The target was a DUF1428 domain-containing protein from Nitrososphaeria.

Target sequence: MSNAGTSGSSSFKDKIPRNHIEIFLYRAPTKNHDAMMEVNRKSRDFFMKHGASSFEVFSLENRENIMEFVNLSKTISASEEEEVWLEIQSYRDAEHVKEFSKSMEGDTSIESLYKEFTQLITPGSVVSFGGFNKLVQVSFDS

Starting minibinder sequence: GFYKYFVALYPFRDFILDVAEEYKLSDETEQEMFAALQEYSRSAQIVVAAGAKKPGEPDALTEAEAEAKLEELMKETEAKIKKILDEALAAR

All structures and binding outcomes here were predicted by computation, and none was measured.

We begin in the binder's second helix, with Q45N/I46V/V48I. Q45 hydrogen-bonded to the backbone of the target's G124, S125 and V126, I46 grazed that loop, and V48 rested against target Y114 and T118. The modelled interface deteriorated, and the starting sequence remained the working design. No reliable pose emerged. Asparagine may have been too short to reach the loop, though its effect was not isolated.

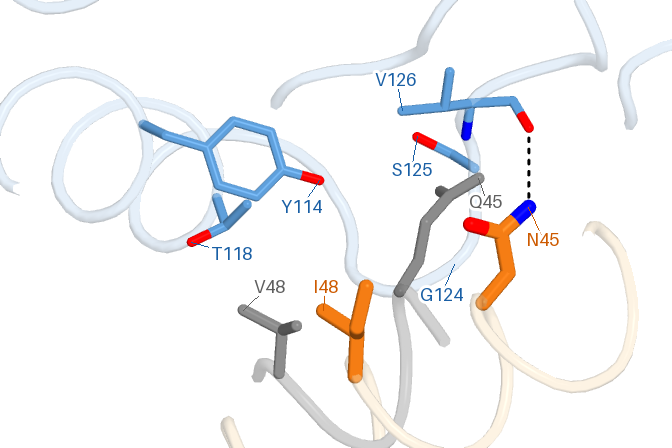
Q45N and V48I are shown near target Y114, T118 and G124 to V126, with old side chains gray, new ones orange and target residues blue. Each close-up shows one of several predicted models, with close polar atoms joined by dashes; some don't hold up in repeat predictions, and the text doesn't count them.

The next step was Y10T/R13T/R42M. Binder R13 formed a salt bridge with target E22, while Y10 brushed the target's E22 and F24, and R42 its G124. This variant came out behind in the prediction. Its placement was uncertain, but losing the charge pair was one plausible cost.

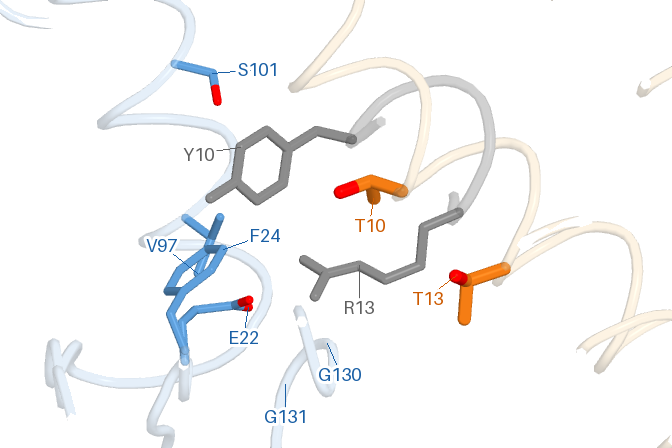
R13T and Y10T appear with target E22, F24, V97 and S101.

Then came Y3R/A52S. In the first helix, Y3 lay against target M104, I110 and Y114, with a backbone hydrogen bond to E111; in the second, A52 touched target Q119. The pair was inferior by the score and gave no dependable pose, so either substitution could have been responsible.

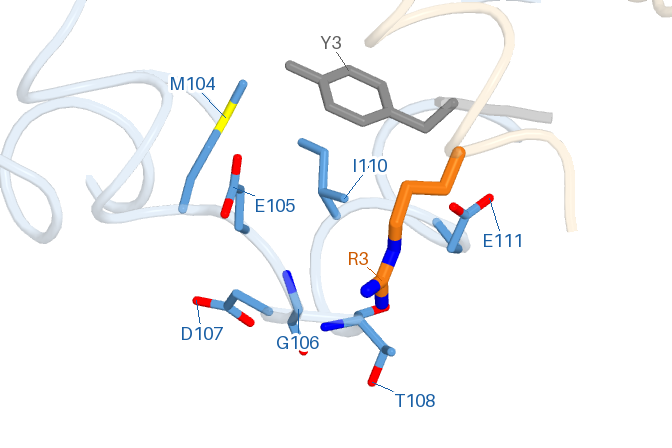
Y3R is laid onto the earlier pose, near target M104, I110 and E111.

D14N removed the charge from a first-helix residue that only skimmed target K98. It was predicted to diminish binding. Weaker attraction to the lysine was a possible reason, although there was no trustworthy structure to check.

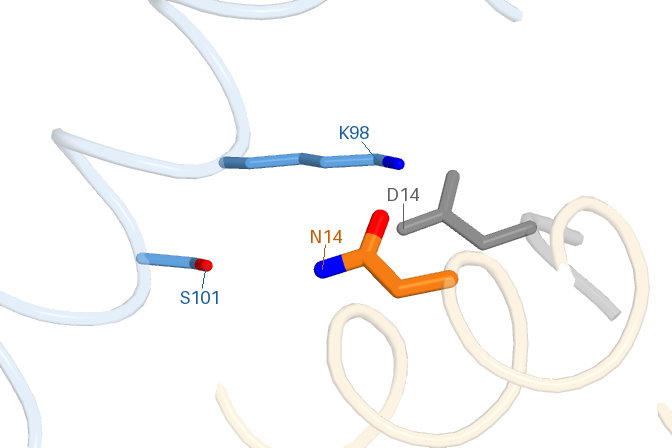
D14N is drawn with target K98 and S101.

Y3R was then made alone, replacing the ring that met target M104, I110 and Y114. The modelled interface deteriorated, so arginine was unfavorable even without A52S. The pose was unresolved, but a charge probably suited that largely nonpolar patch poorly.

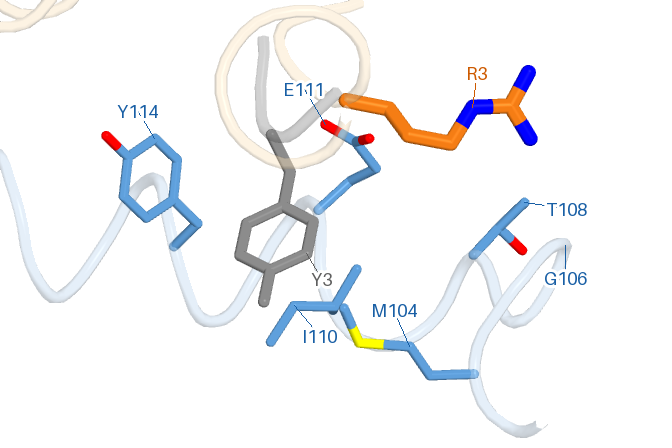
Y3R is overlaid on the earlier pose, beside target M104, I110 and Y114.

Y3K exchanged the same ring for lysine. It came out behind the working design in the prediction, with no settled pose. Both flexible, positively charged replacements pointed toward a need for aromatic packing here.

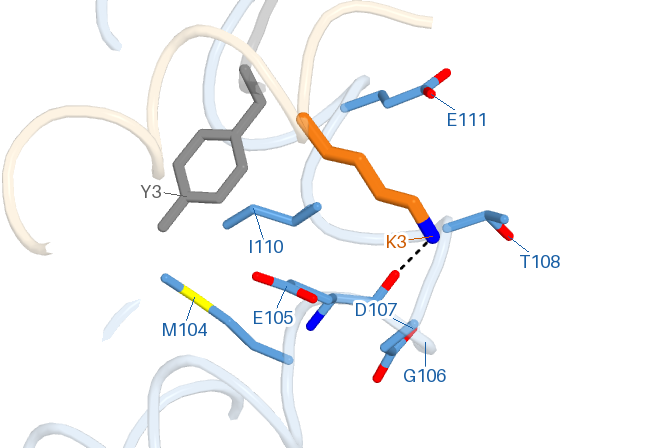
Y3K appears among target M104, T108, I110 and E111.

Y3W put tryptophan in place of that tyrosine. The variant was superior by the score and became the working design. W3 kept the contacts with target M104, I110 and Y114 and the backbone hydrogen bond to E111. With the partners unchanged, the broader ring presumably covered them more fully.

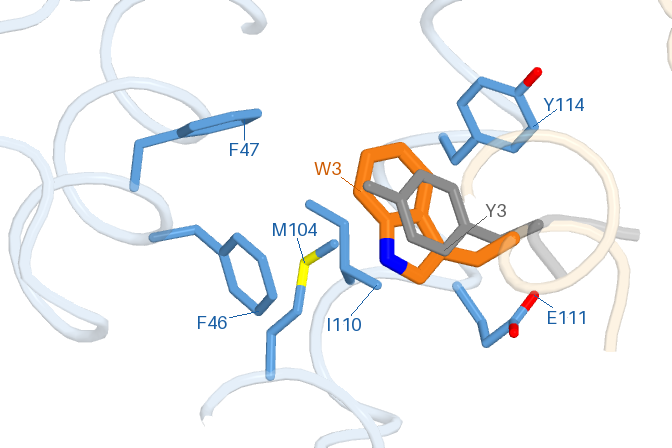
Y3W is shown with target F46, F47, M104, I110, E111 and Y114.

F2Y/K4Y changed the tryptophan's neighbors. F2 had a backbone hydrogen bond to target E111 and leaned on Y114 and K115, whereas K4 had no lasting target partner. The modelled interface deteriorated sharply, and the binder could not be placed reliably. The added hydroxyl at position 2 or the lost charge at position 4 might have been to blame.

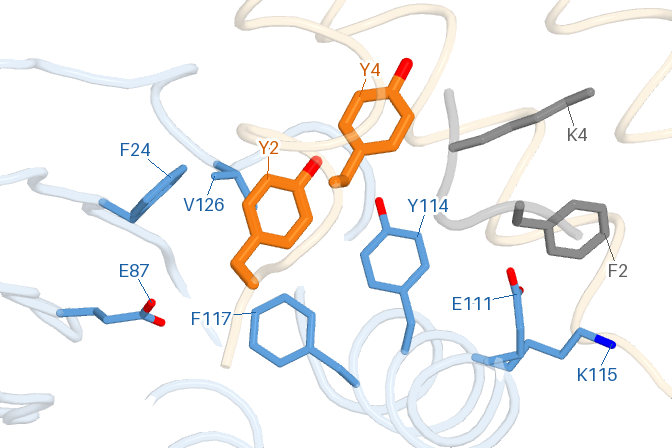
F2Y/K4Y is laid onto the earlier pose, near target E111, Y114 and K115.

In P11R/A44L/A52S, only A52 had been in steady contact, touching target K115 and Q119 with a backbone hydrogen bond to the latter. The variant came out far ahead in the prediction, and all three substitutions were carried forward. L44, in the second helix, now met target Y114; S52 kept the packing without the hydrogen bond; and R11 found no regular partner. The pose also shifted: binder F2 traded target Y114 for packing against E111, and W3 moved from target M104 and I110 to T108 and E111. Leucine may have filled a gap, and removing proline may have steadied the first helix, but the credit could not be divided.

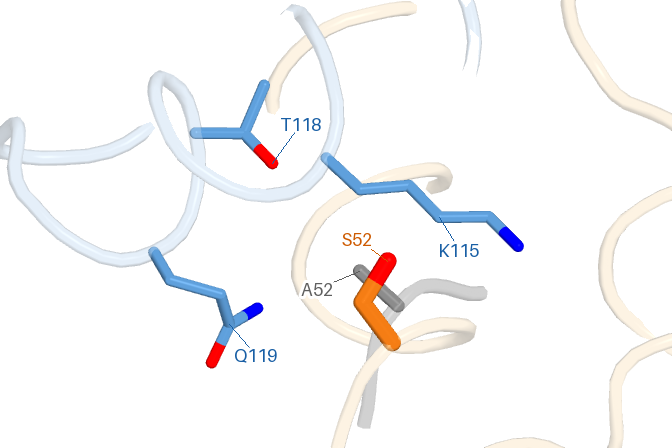
A52S is drawn beside target K115, T118 and Q119.

Q45L/A49T followed in the second helix. Q45 was still bonded to the target's loop backbone, and A49 contacted target T118, Q119 and P123. The pair was predicted to diminish binding greatly. No credible pose was available, but leucine's side chain cannot form hydrogen bonds, a likely part of the explanation.

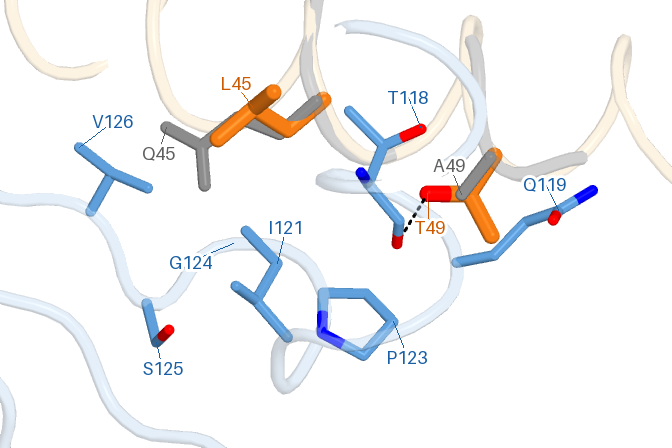
Q45L/A49T appears with target T118, Q119 and P123 to V126.

Q38F replaced a second-helix glutamine that hydrogen-bonded to the backbone of target V126. The result was inferior by the score. F38 made no persistent contact, and the packing of binder F2, W3 and F6 rearranged. The ring apparently offered nothing to replace the lost bond.

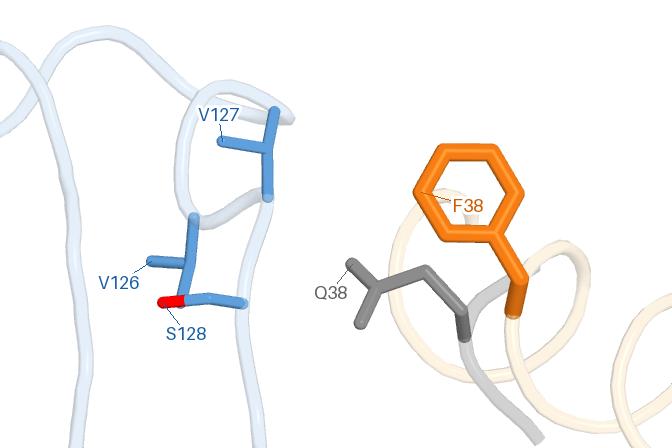
Q38F is shown near target V126, V127 and S128.

F6V/Q45T altered both the glutamine at the target's loop and a first-helix ring seated on target M104, I110 and Y114. It fell far behind in the prediction. V6 reached only Y114, while T45 touched target T118 and I121 and bonded only to G124. Both side chains were probably too short, and a new bond from binder R42 to target G124 did not compensate.

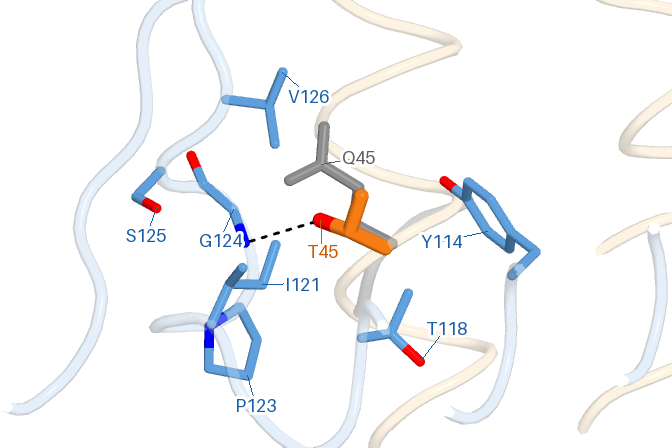
Q45T is drawn with target T118, I121 and G124 to V126.

Next was W3Y/L44R/V48I. W3 lay against target T108 and E111, L44 against target Y114, and V48 across target Y114, K115 and T118. The modelled interface deteriorated markedly, leaving no clear pose. Tyrosine had already ranked below tryptophan, but a charge at position 44 or crowding at 48 could also have contributed.

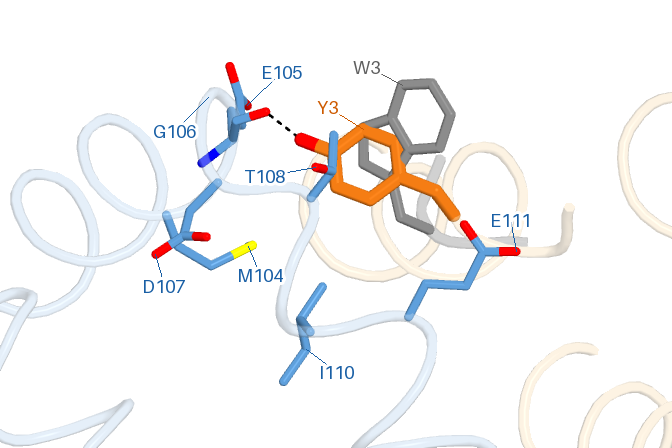
W3Y appears beside target M104, T108, I110 and E111.

F6E/D18W/Q45F revisited the ring on the nonpolar patch and the glutamine at the loop, along with first-helix D18, which formed a salt bridge with target K98. By the score, it was far inferior. E6 contacted only target Y114, gaining a hydrogen bond there, and W18 had no stable partner. F45 touched target Y114, F117, T118, I121 and V126 but lost the backbone bonds, and binder L44 came off Y114. The new packing seemingly could not repay those losses.

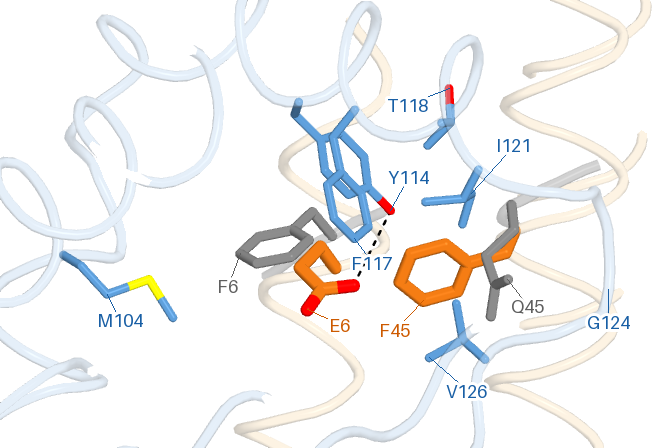
Q45F and F6E are shown with target M104, Y114, F117, T118 and V126.

D14N/A49H came next. By now D14 touched target K98 and hydrogen-bonded to S101, while A49 sat against target T118 and P123 with a backbone bond to Q119. The pair was predicted to boost binding and entered the working design. N14 preserved the aspartate's contacts, and H49 added hydrogen bonds to Q119 and the backbone of T118. Histidine seemed the likelier contributor, since D14N alone had ranked lower, but that was in an earlier design, and A49H was never tried alone.

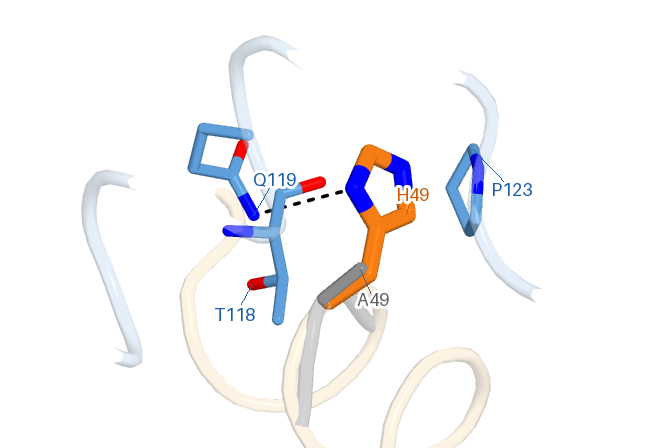
A49H is drawn beside target T118, Q119 and P123.

F2S/R13Y returned to the first helix, where F2 rested on target E111 and K115, and R13 paired with target E22 and touched V97. The variant came out behind in the prediction. S2 hydrogen-bonded to E111, and Y13 to E22 and the backbone of target G131, but the salt bridge and the packing at position 2 were gone. Binder W3 also lost its backbone bond to E111, and S52 its contact with K115. The new neutral bonds were probably worth less than what they replaced.

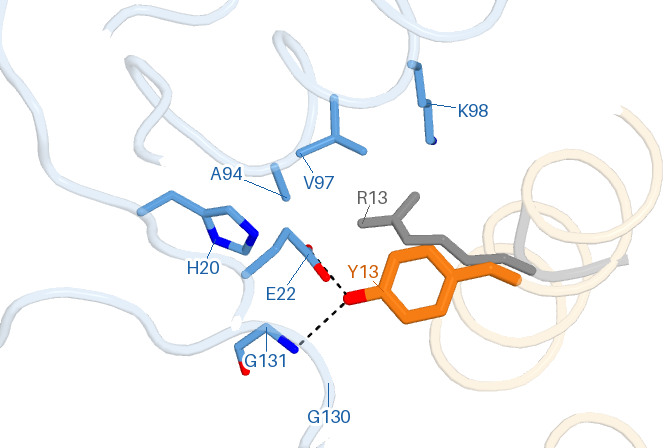
R13Y appears with target H20, E22, V97 and G131.

The best design overall therefore carried Y3W/P11R/D14N/A44L/A49H/A52S, and its confidently modelled interface came out far ahead of the start.

Final sequence: GFWKYFVALYRFRNFILDVAEEYKLSDETEQEMFAALQEYSRSLQIVVHAGSKKPGEPDALTEAEAEAKLEELMKETEAKIKKILDEALAAR

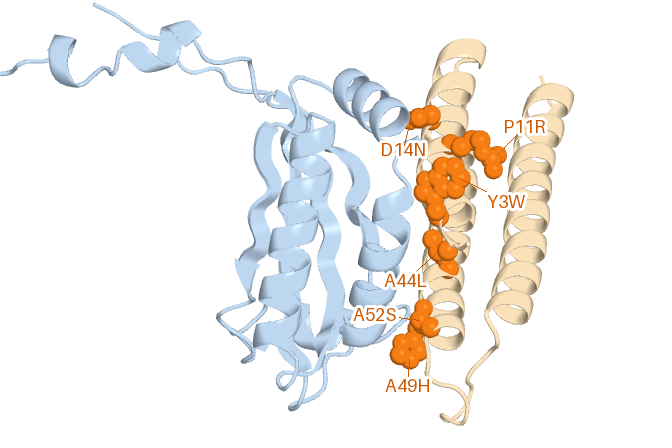
The whole final complex is shown with the target pale blue, the binder pale orange and side chains that differ from the start as orange spheres.

So what did this target want from a binder? On the first helix, the predictions favored aromatic residues at positions 2, 3 and 6, especially tryptophan at 3, against the target surface spanning M104, I110, E111, Y114 and K115. They also favored keeping R13 opposite target E22 and D18 opposite target K98, although neither was changed alone. On the second helix, they favored glutamines at 38 and 45 to bond with the target's backbone between G124 and S128, aliphatic L44 and V48 against target Y114, and a histidine at 49 able to bond with target T118 and Q119.

The predictions argued against a positive charge at position 3 and phenylalanine at 38. With less certainty, because those substitutions came in groups, they also argued against shrinking or charging F6, putting a charge at 44, enlarging V48, and replacing Q45 with anything shorter or nonpolar.